# Shaping a minibinder against an aminopeptidase

A glycine with an accessible backbone marks this site on an aminopeptidase from Enterobacteriaceae. Near it lie leucine-bearing strands and a loop carrying two isoleucines.

Target: MTRTLLVNGEGVSAESHPLFDVYQIVLQAQLAAISAIRPGVRCQQIDDAARRVITESGFGDYFGHNTGHAIGIEVHEDPRFSPRDTTTLQPGMLLTVEPGIYLLGQGGVRIEDVVLVTPQGAEVLYAMPKTVLLTGEA

The 90-residue binder meets this surface with two helices and their connecting loop.

Starting design: HHMTPEEERADLEQLLQQVLAYYLAARVYYRMLRGGERIEEEIKRQLRIYARRMKRYVKRIARYDPEAARELERQRQEFLRLLAAIDASP

This is the structural model for those sequences.
Amino acid sequence: MTRTLLVNGEGVSAESHPLFDVYQIVLQAQLAAISAIRPGVRCQQIDDAARRVITESGFGDYFGHNTGHAIGIEVHEDPRFSPRDTTTLQPGMLLTVEPGIYLLGQGGVRIEDVVLVTPQGAEVLYAMPKTVLLTGEA
Amino acid sequence: HHMTPEEERADLEQLLQQVLAYYLAARVYYRMLRGGERIEEEIKRQLRIYARRMKRYVKRIARYDPEAARELERQRQEFLRLLAAIDASP
Repeated sequence: MTRTLLVNGEGVSAESHPLFDVYQIVLQAQLAAISAIRPGVRCQQIDDAARRVITESGFGDYFGHNTGHAIGIEVHEDPRFSPRDTTTLQPGMLLTVEPGIYLLGQGGVRIEDVVLVTPQGAEVLYAMPKTVLLTGEA
Repeated sequence: HHMTPEEERADLEQLLQQVLAYYLAARVYYRMLRGGERIEEEIKRQLRIYARRMKRYVKRIARYDPEAARELERQRQEFLRLLAAIDASP
């Protein structure tokens, strides 16, 4: 699967980017999380699905945020795909799935999709541009 | 406490994504309804919450980008038509 990465706001081919192996790990983590989404699953289990992939790849210390959260801009947008959120997923919930790996001085990758919980599982509502967030030197 | 241009752009992008997500959620459930599935009352309640949020968000988008807001207002009106059909289902 070919994806476009955003590097400092500009798209480049993922296969040609120096962080392509990191991108592949983040994509695997995202797909694992999305595949685990269905009614009745706890939010912490979704975070665990993504975080386990990243941790088993050796990059666990570089994934310092939650896997996702409910859609909204109000304070306390719960539930969250986080290690501690025991909320049970229900049909109709809208959440992001956005694992990432960030290597200071080298850059980072985050892949974000918005998903809807349906009675049958997860439906990805749109393919957002897949993003490499490069942190510059220093 | 004025936002920088960069902060305003980020706020606009987040609002656009959220309005789009709410609209697409209604499209998914309308497709399920048309396919013969029952729509649970909790889903109807969530979509009504989204309708109120969309109204507020489109108004905020208009402050940054009136042309985008006009397009999203058309999308919001379609969302409301889908929601009315979903709400009316048994």

All structures and binding outcomes here are predictions, with no experimental measurements behind them. Each round alters the working design, the best so far, and is compared with it.

## Round 1: Q46W+R53K

On binder helix 2, Q46 rests against target G92, while R53 only grazes the target's isoleucine loop. What do tryptophan and lysine do here?

Prediction: The pair ranks better and is kept. W46 retains G92, adds target M93 and hydrogen-bonds to target Q90, while K53 meets target I73. The broad ring may cover the strand more fully, though neither substitution is tested alone.

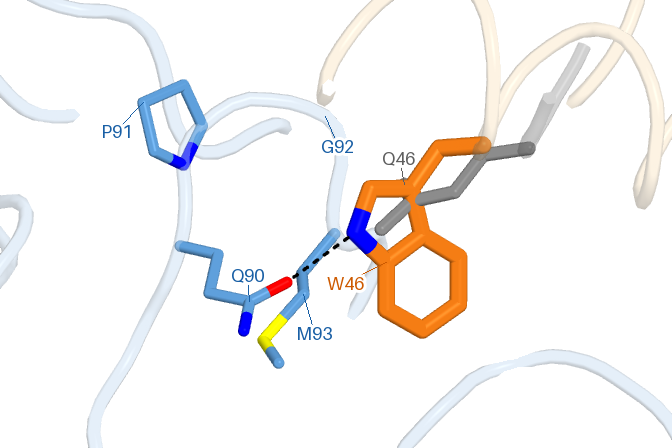
Q46W beside target Q90, G92 and M93, with the old side chain gray, the new one orange and target residues blue. Only one of the repeated predictions is pictured each time, with dashes for its possible hydrogen bonds; the description keeps to bonds found in a majority of the models.

## Round 2: W46N+Y57W

W46 touches target Q90, G92 and M93; farther along helix 2, Y57 brushes target E74. What if they become asparagine and tryptophan?

Prediction: This variant ranks worse and is dropped. N46 hydrogen-bonds to the backbone of target P91 but gives up the ring's packing, which probably outweighs W57's contact with target I73.

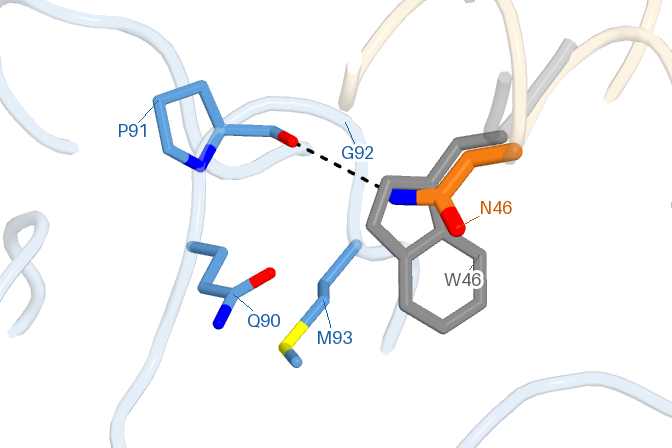
W46N with target Q90, P91, G92 and M93.

## Round 3: Y29F

Y29 on helix 1 lies against target G92, L116 and T118 and hydrogen-bonds to the G92 and V117 backbones. What follows from removing its hydroxyl?

Prediction: The design ranks far better, and F29 stays. The ring keeps its packing partners without those bonds. Burying a hydroxyl strips it of water, a cost the bonds may not have repaid.

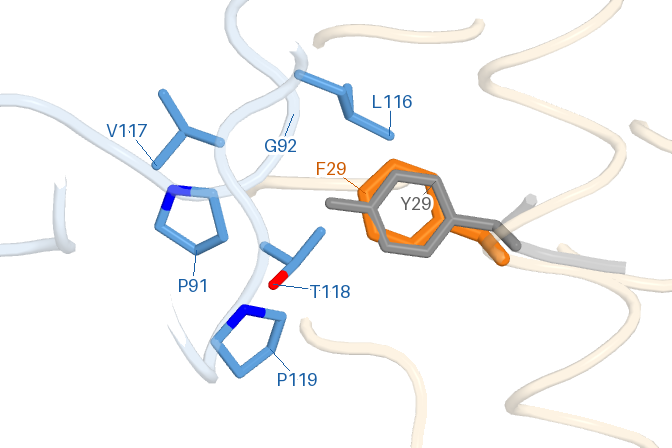
Y29F among target G92, L116, V117 and T118.

## Round 4: L24S

L24 on helix 1 leans on target L125. How does a small, polar serine compare?

Prediction: It ranks about the same, so L24 remains. Serine still reaches L125, suggesting that this contact needs little hydrophobic bulk.

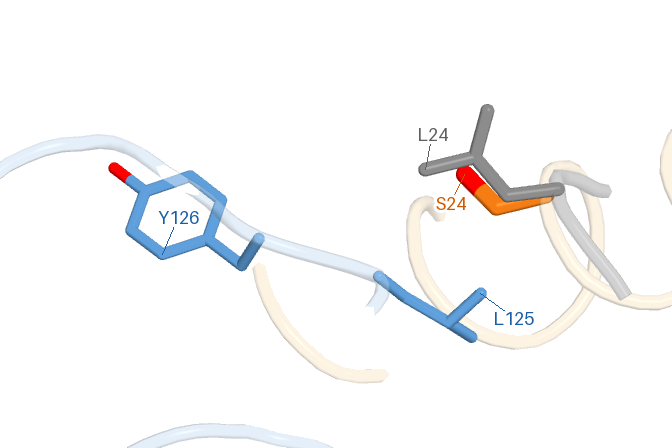
L24S near target L125 and Y126.

## Round 5: E40I

E40, in the binder's connecting loop, scarcely meets target P91 and P119. What happens with isoleucine?

Prediction: The result ranks far worse, and E40 stays. I40 finds no stable partner. Binder M32 loses target P119, and target I73 loses binder Y57 while gaining W46. A branched hydrophobic residue may disturb the loop and shift the helices, although local contacts do not explain so large a drop.

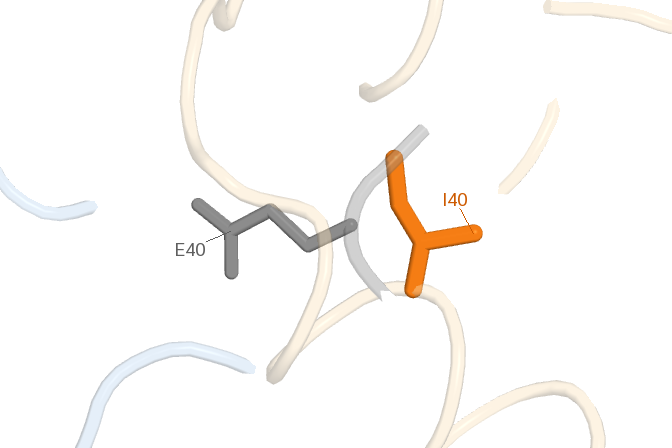
E40I, with the old binder laid onto the new pose and no target residue near enough to draw.

## Round 6: L15P+L20F

On helix 1, L15 touches target I73 and L20 has no lasting target contact. How do proline and phenylalanine fare?

Prediction: The ranking hardly moves, and neither is adopted. P15 still touches I73, and F20 reaches target A127. Proline usually strains a helix, so opposing effects could be hidden here.

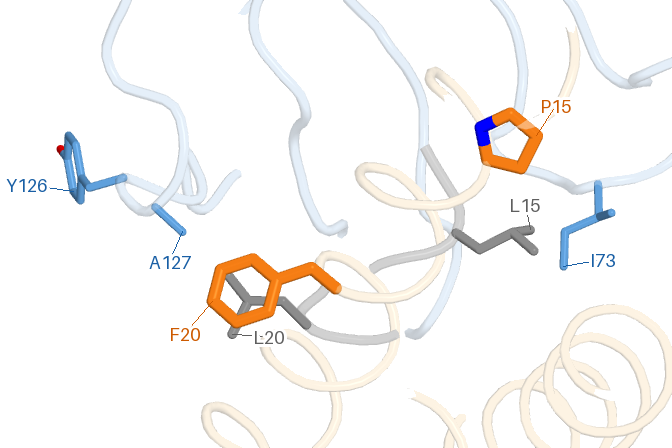
L15P+L20F with target I73, Y126 and A127.

## Round 7: E42D

E42 on helix 2 sits against target Q90. Does shortening this acid matter?

Prediction: The variant ranks level and is set aside. D42 only skims target Q90 and P91, so the longer side chain's packing seems dispensable.

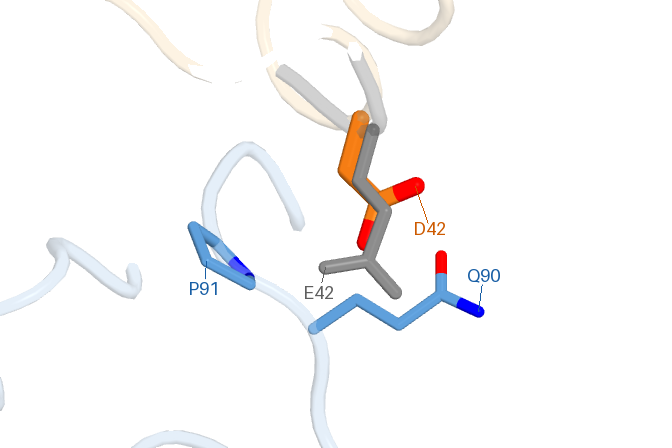
E42D beside target Q90 and P91.

## Round 8: R60D

R60 on helix 2 lies against target I73. What does reversing its charge do?

Prediction: Rank is essentially unchanged, and R60 remains. D60 has no steady target contact, and binder L15 and Y57 also leave I73, implying that packing there contributes little.

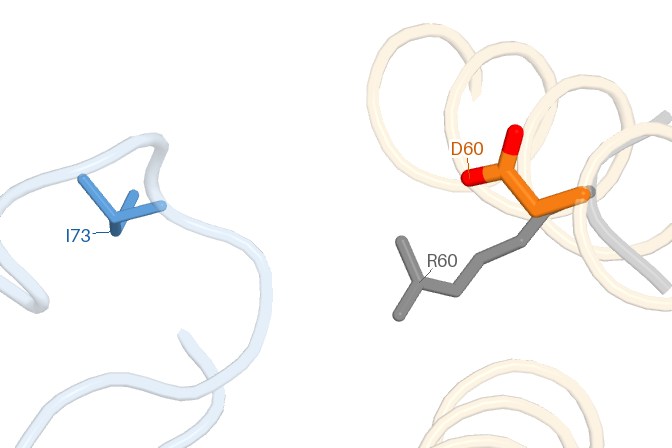
R60D near target I73.

## Round 9: Q18F+V28L+E42L

On helix 1, Q18 contacts target I71 and G72, and V28 contacts target L116 and E123. E42 meets target Q90. What comes of adding hydrophobic surface at all three?

Prediction: They rank about even with the working design, which stands. F18 adds target I73, L42 adds target P91, and L28 keeps valine's partners. Salt bridges from binder R31 and R56 to target E123 and E74 disappear, perhaps offsetting the extra packing.

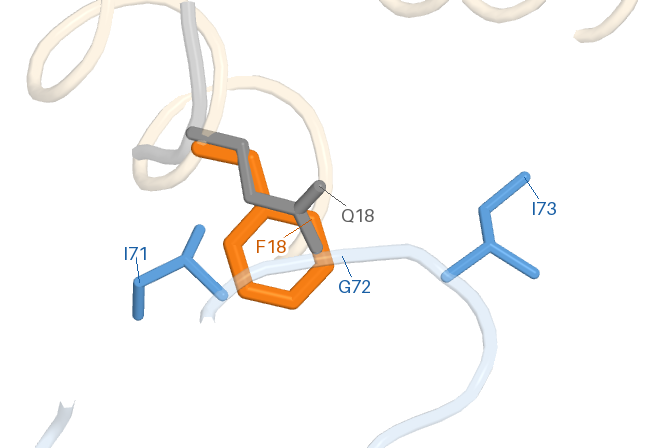
Q18F against target I71, G72 and I73.

## Round 10: L24F+R31E+Y50N

On helix 1, L24 touches target L125 and R31 pairs with target E123. On helix 2, Y50 covers target L94 and hydrogen-bonds to the G92 and L94 backbones. What if they become phenylalanine, glutamate and asparagine?

Prediction: The combination ranks far worse and is discarded. The binder can no longer be placed reliably, so its contacts are unknown. Repulsion from E123, loss of the tyrosine and crowding by F24 are all plausible causes.

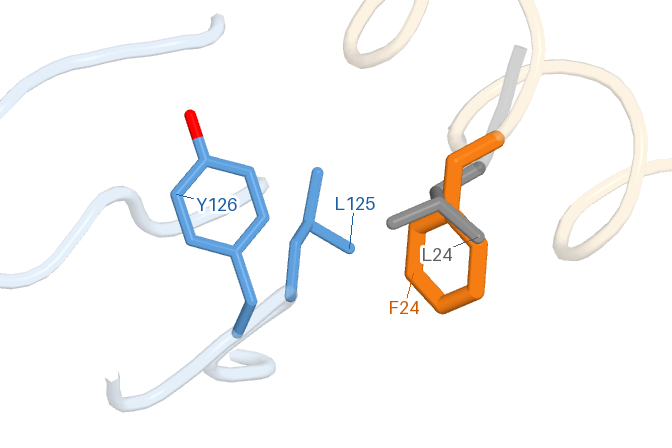
L24F near target L125 and Y126, with the variant laid onto the earlier design's pose.

## Round 11: A21I

A21 on helix 1 just reaches target L94, V114 and L125. What does a bulkier isoleucine bring?

Prediction: No clear change in rank follows, so alanine stays. I21 settles against L94 and V114; apparently there is room here, but little reward for filling it.

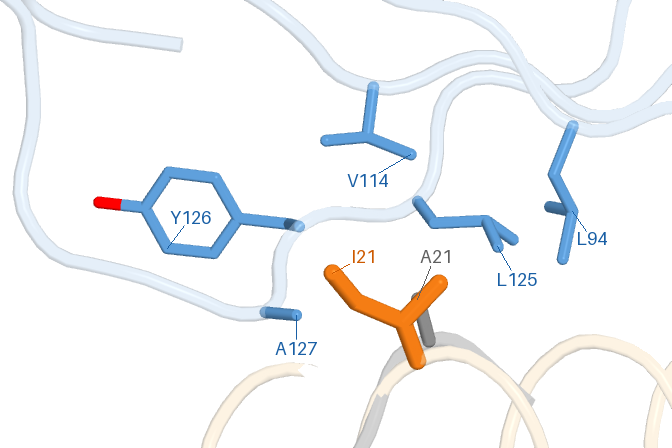
A21I facing target L94, V114 and L125.

## Round 12: Q18A+E42D+K53R

Q18 lies on target I71 and G72, E42 touches target Q90, and K53 now lacks a steady partner. How do alanine, aspartate and arginine compare?

Prediction: Together they rank better, and all three carry forward. R53 forms a salt bridge with target E77 and hydrogen-bonds to the I71 backbone. A18 largely withdraws, binder Y22 meets I71, and D42 touches target Q90 and P91. E42D alone was neutral, and R53 made little contact alongside Q18 in the starting design, so alanine may clear room for arginine.

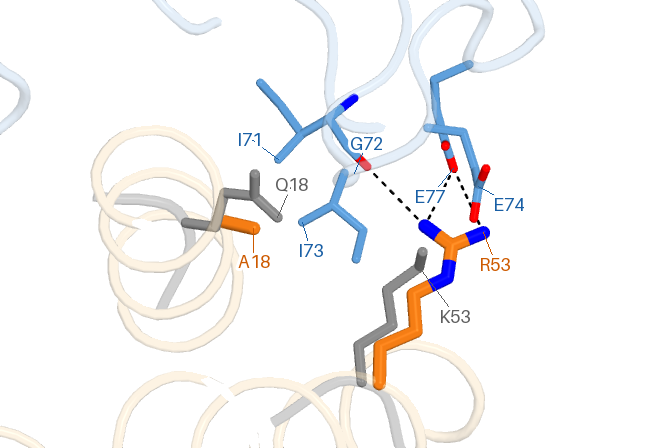
Q18A+K53R beside target I71, G72, I73 and E77.

## Round 13: Q17I+W46L+R53L

Q17 on helix 1 touches target M128, W46 spans target Q90, G92 and M93, and R53 holds target I71 and E77. What happens when all become aliphatic?

Prediction: The design ranks worse, and none is kept. I17 and L46 preserve the packing, but the Q90 hydrogen bond and both arginine interactions vanish. Losing those polar contacts, or the aromatic ring, may be responsible.

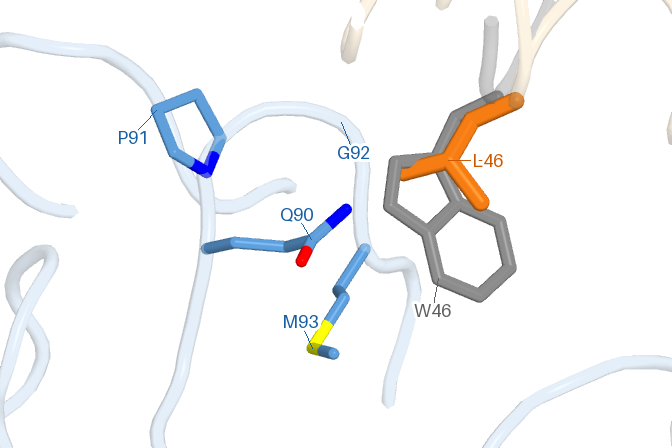
W46L with target Q90, G92 and M93.

## Round 14: F29Y+M32Q

F29 nestles against target G92, L116 and T118, while M32, also on helix 1, grazes target Q120. What is the effect of tyrosine and glutamine?

Prediction: Ranking worse, the pair is left behind. Y29 keeps L116 and bonds to the target's V117 backbone but loses G92 and T118; Q32 remains marginal. Given round 3, the hydroxyl is the likelier cause.

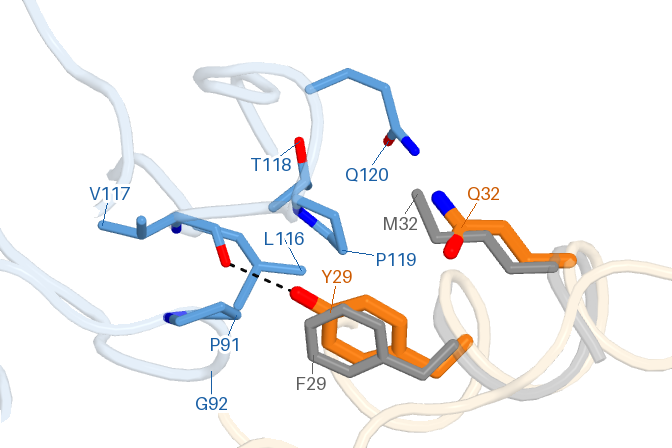
F29Y+M32Q near target G92, L116, V117 and Q120.

## Round 15: P5E+Q14R

Early in helix 1, P5 makes no steady target contact and Q14 brushes target I73. Do charged replacements alter the ranking?

Prediction: It stays much the same, as does the choice of working design. E5 finds no partner, while R14 hydrogen-bonds to the I73 backbone and binder R60 loses that residue, possibly an even trade.

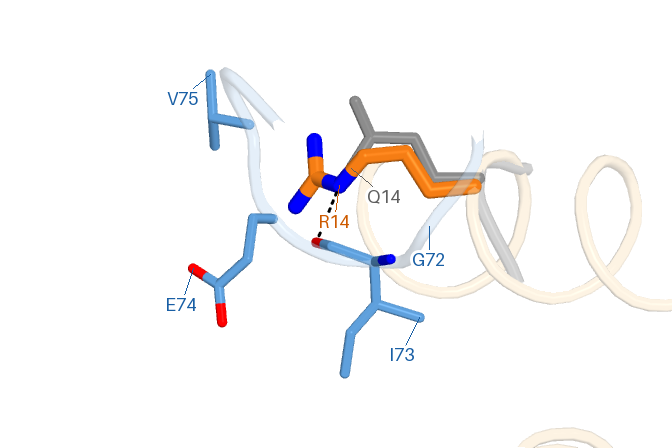
Q14R beside target G72, I73 and E74.

## Round 16: W46Y

W46 covers target G92 and M93 and hydrogen-bonds to target Q90. How does tyrosine compare?

Prediction: The two rank alike, and W46 is retained. Y46 keeps the packing without the bond, while binder Q17 gains a hydrogen bond to target E112. Aromatic coverage may matter more than bonding to Q90.

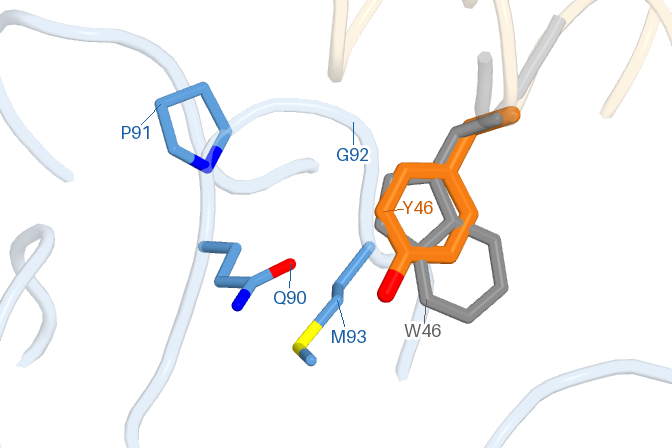
W46Y against target Q90, G92 and M93.

## The resulting design

The best design comes from round 12 and ranks far better than the start, with a confidently predicted interface. It carries Q18A+Y29F+E42D+Q46W, position 53 having returned to arginine.

Final design: HHMTPEEERADLEQLLQAVLAYYLAARVFYRMLRGGERIEEDIKRWLRIYARRMKRYVKRIARYDPEAARELERQRQEFLRLLAAIDASP

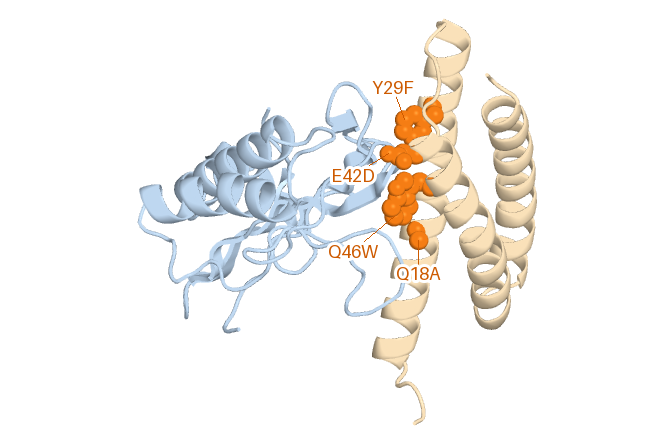
The final complex, with the target pale blue, the binder pale orange and side chains that differ from the start as orange spheres.

## What does this target want from a binder?

The predictions favor aromatic rings around target G92. The clearest preference is phenylalanine over tyrosine at binder position 29. Position 46 accepts tryptophan or tyrosine, and Y50 supplies backbone hydrogen bonds, though its role is never isolated. Binder A21, Y22, A25 and V28 cover the target's L94 and L116 patch.

At the edges, the favored design pairs binder R31 with target E123, and binder R53, accompanied by a small A18, with target E77. Extra packing from position 21 or around target I73 brings no evident gain.

The predictions argue against a hydroxyl on ring 29 and isoleucine at loop position 40. Less certainly, because those substitutions come in groups, they disfavor a nonaromatic residue at 46, leucine at 53, and combining an acid at 31 with loss of Y50.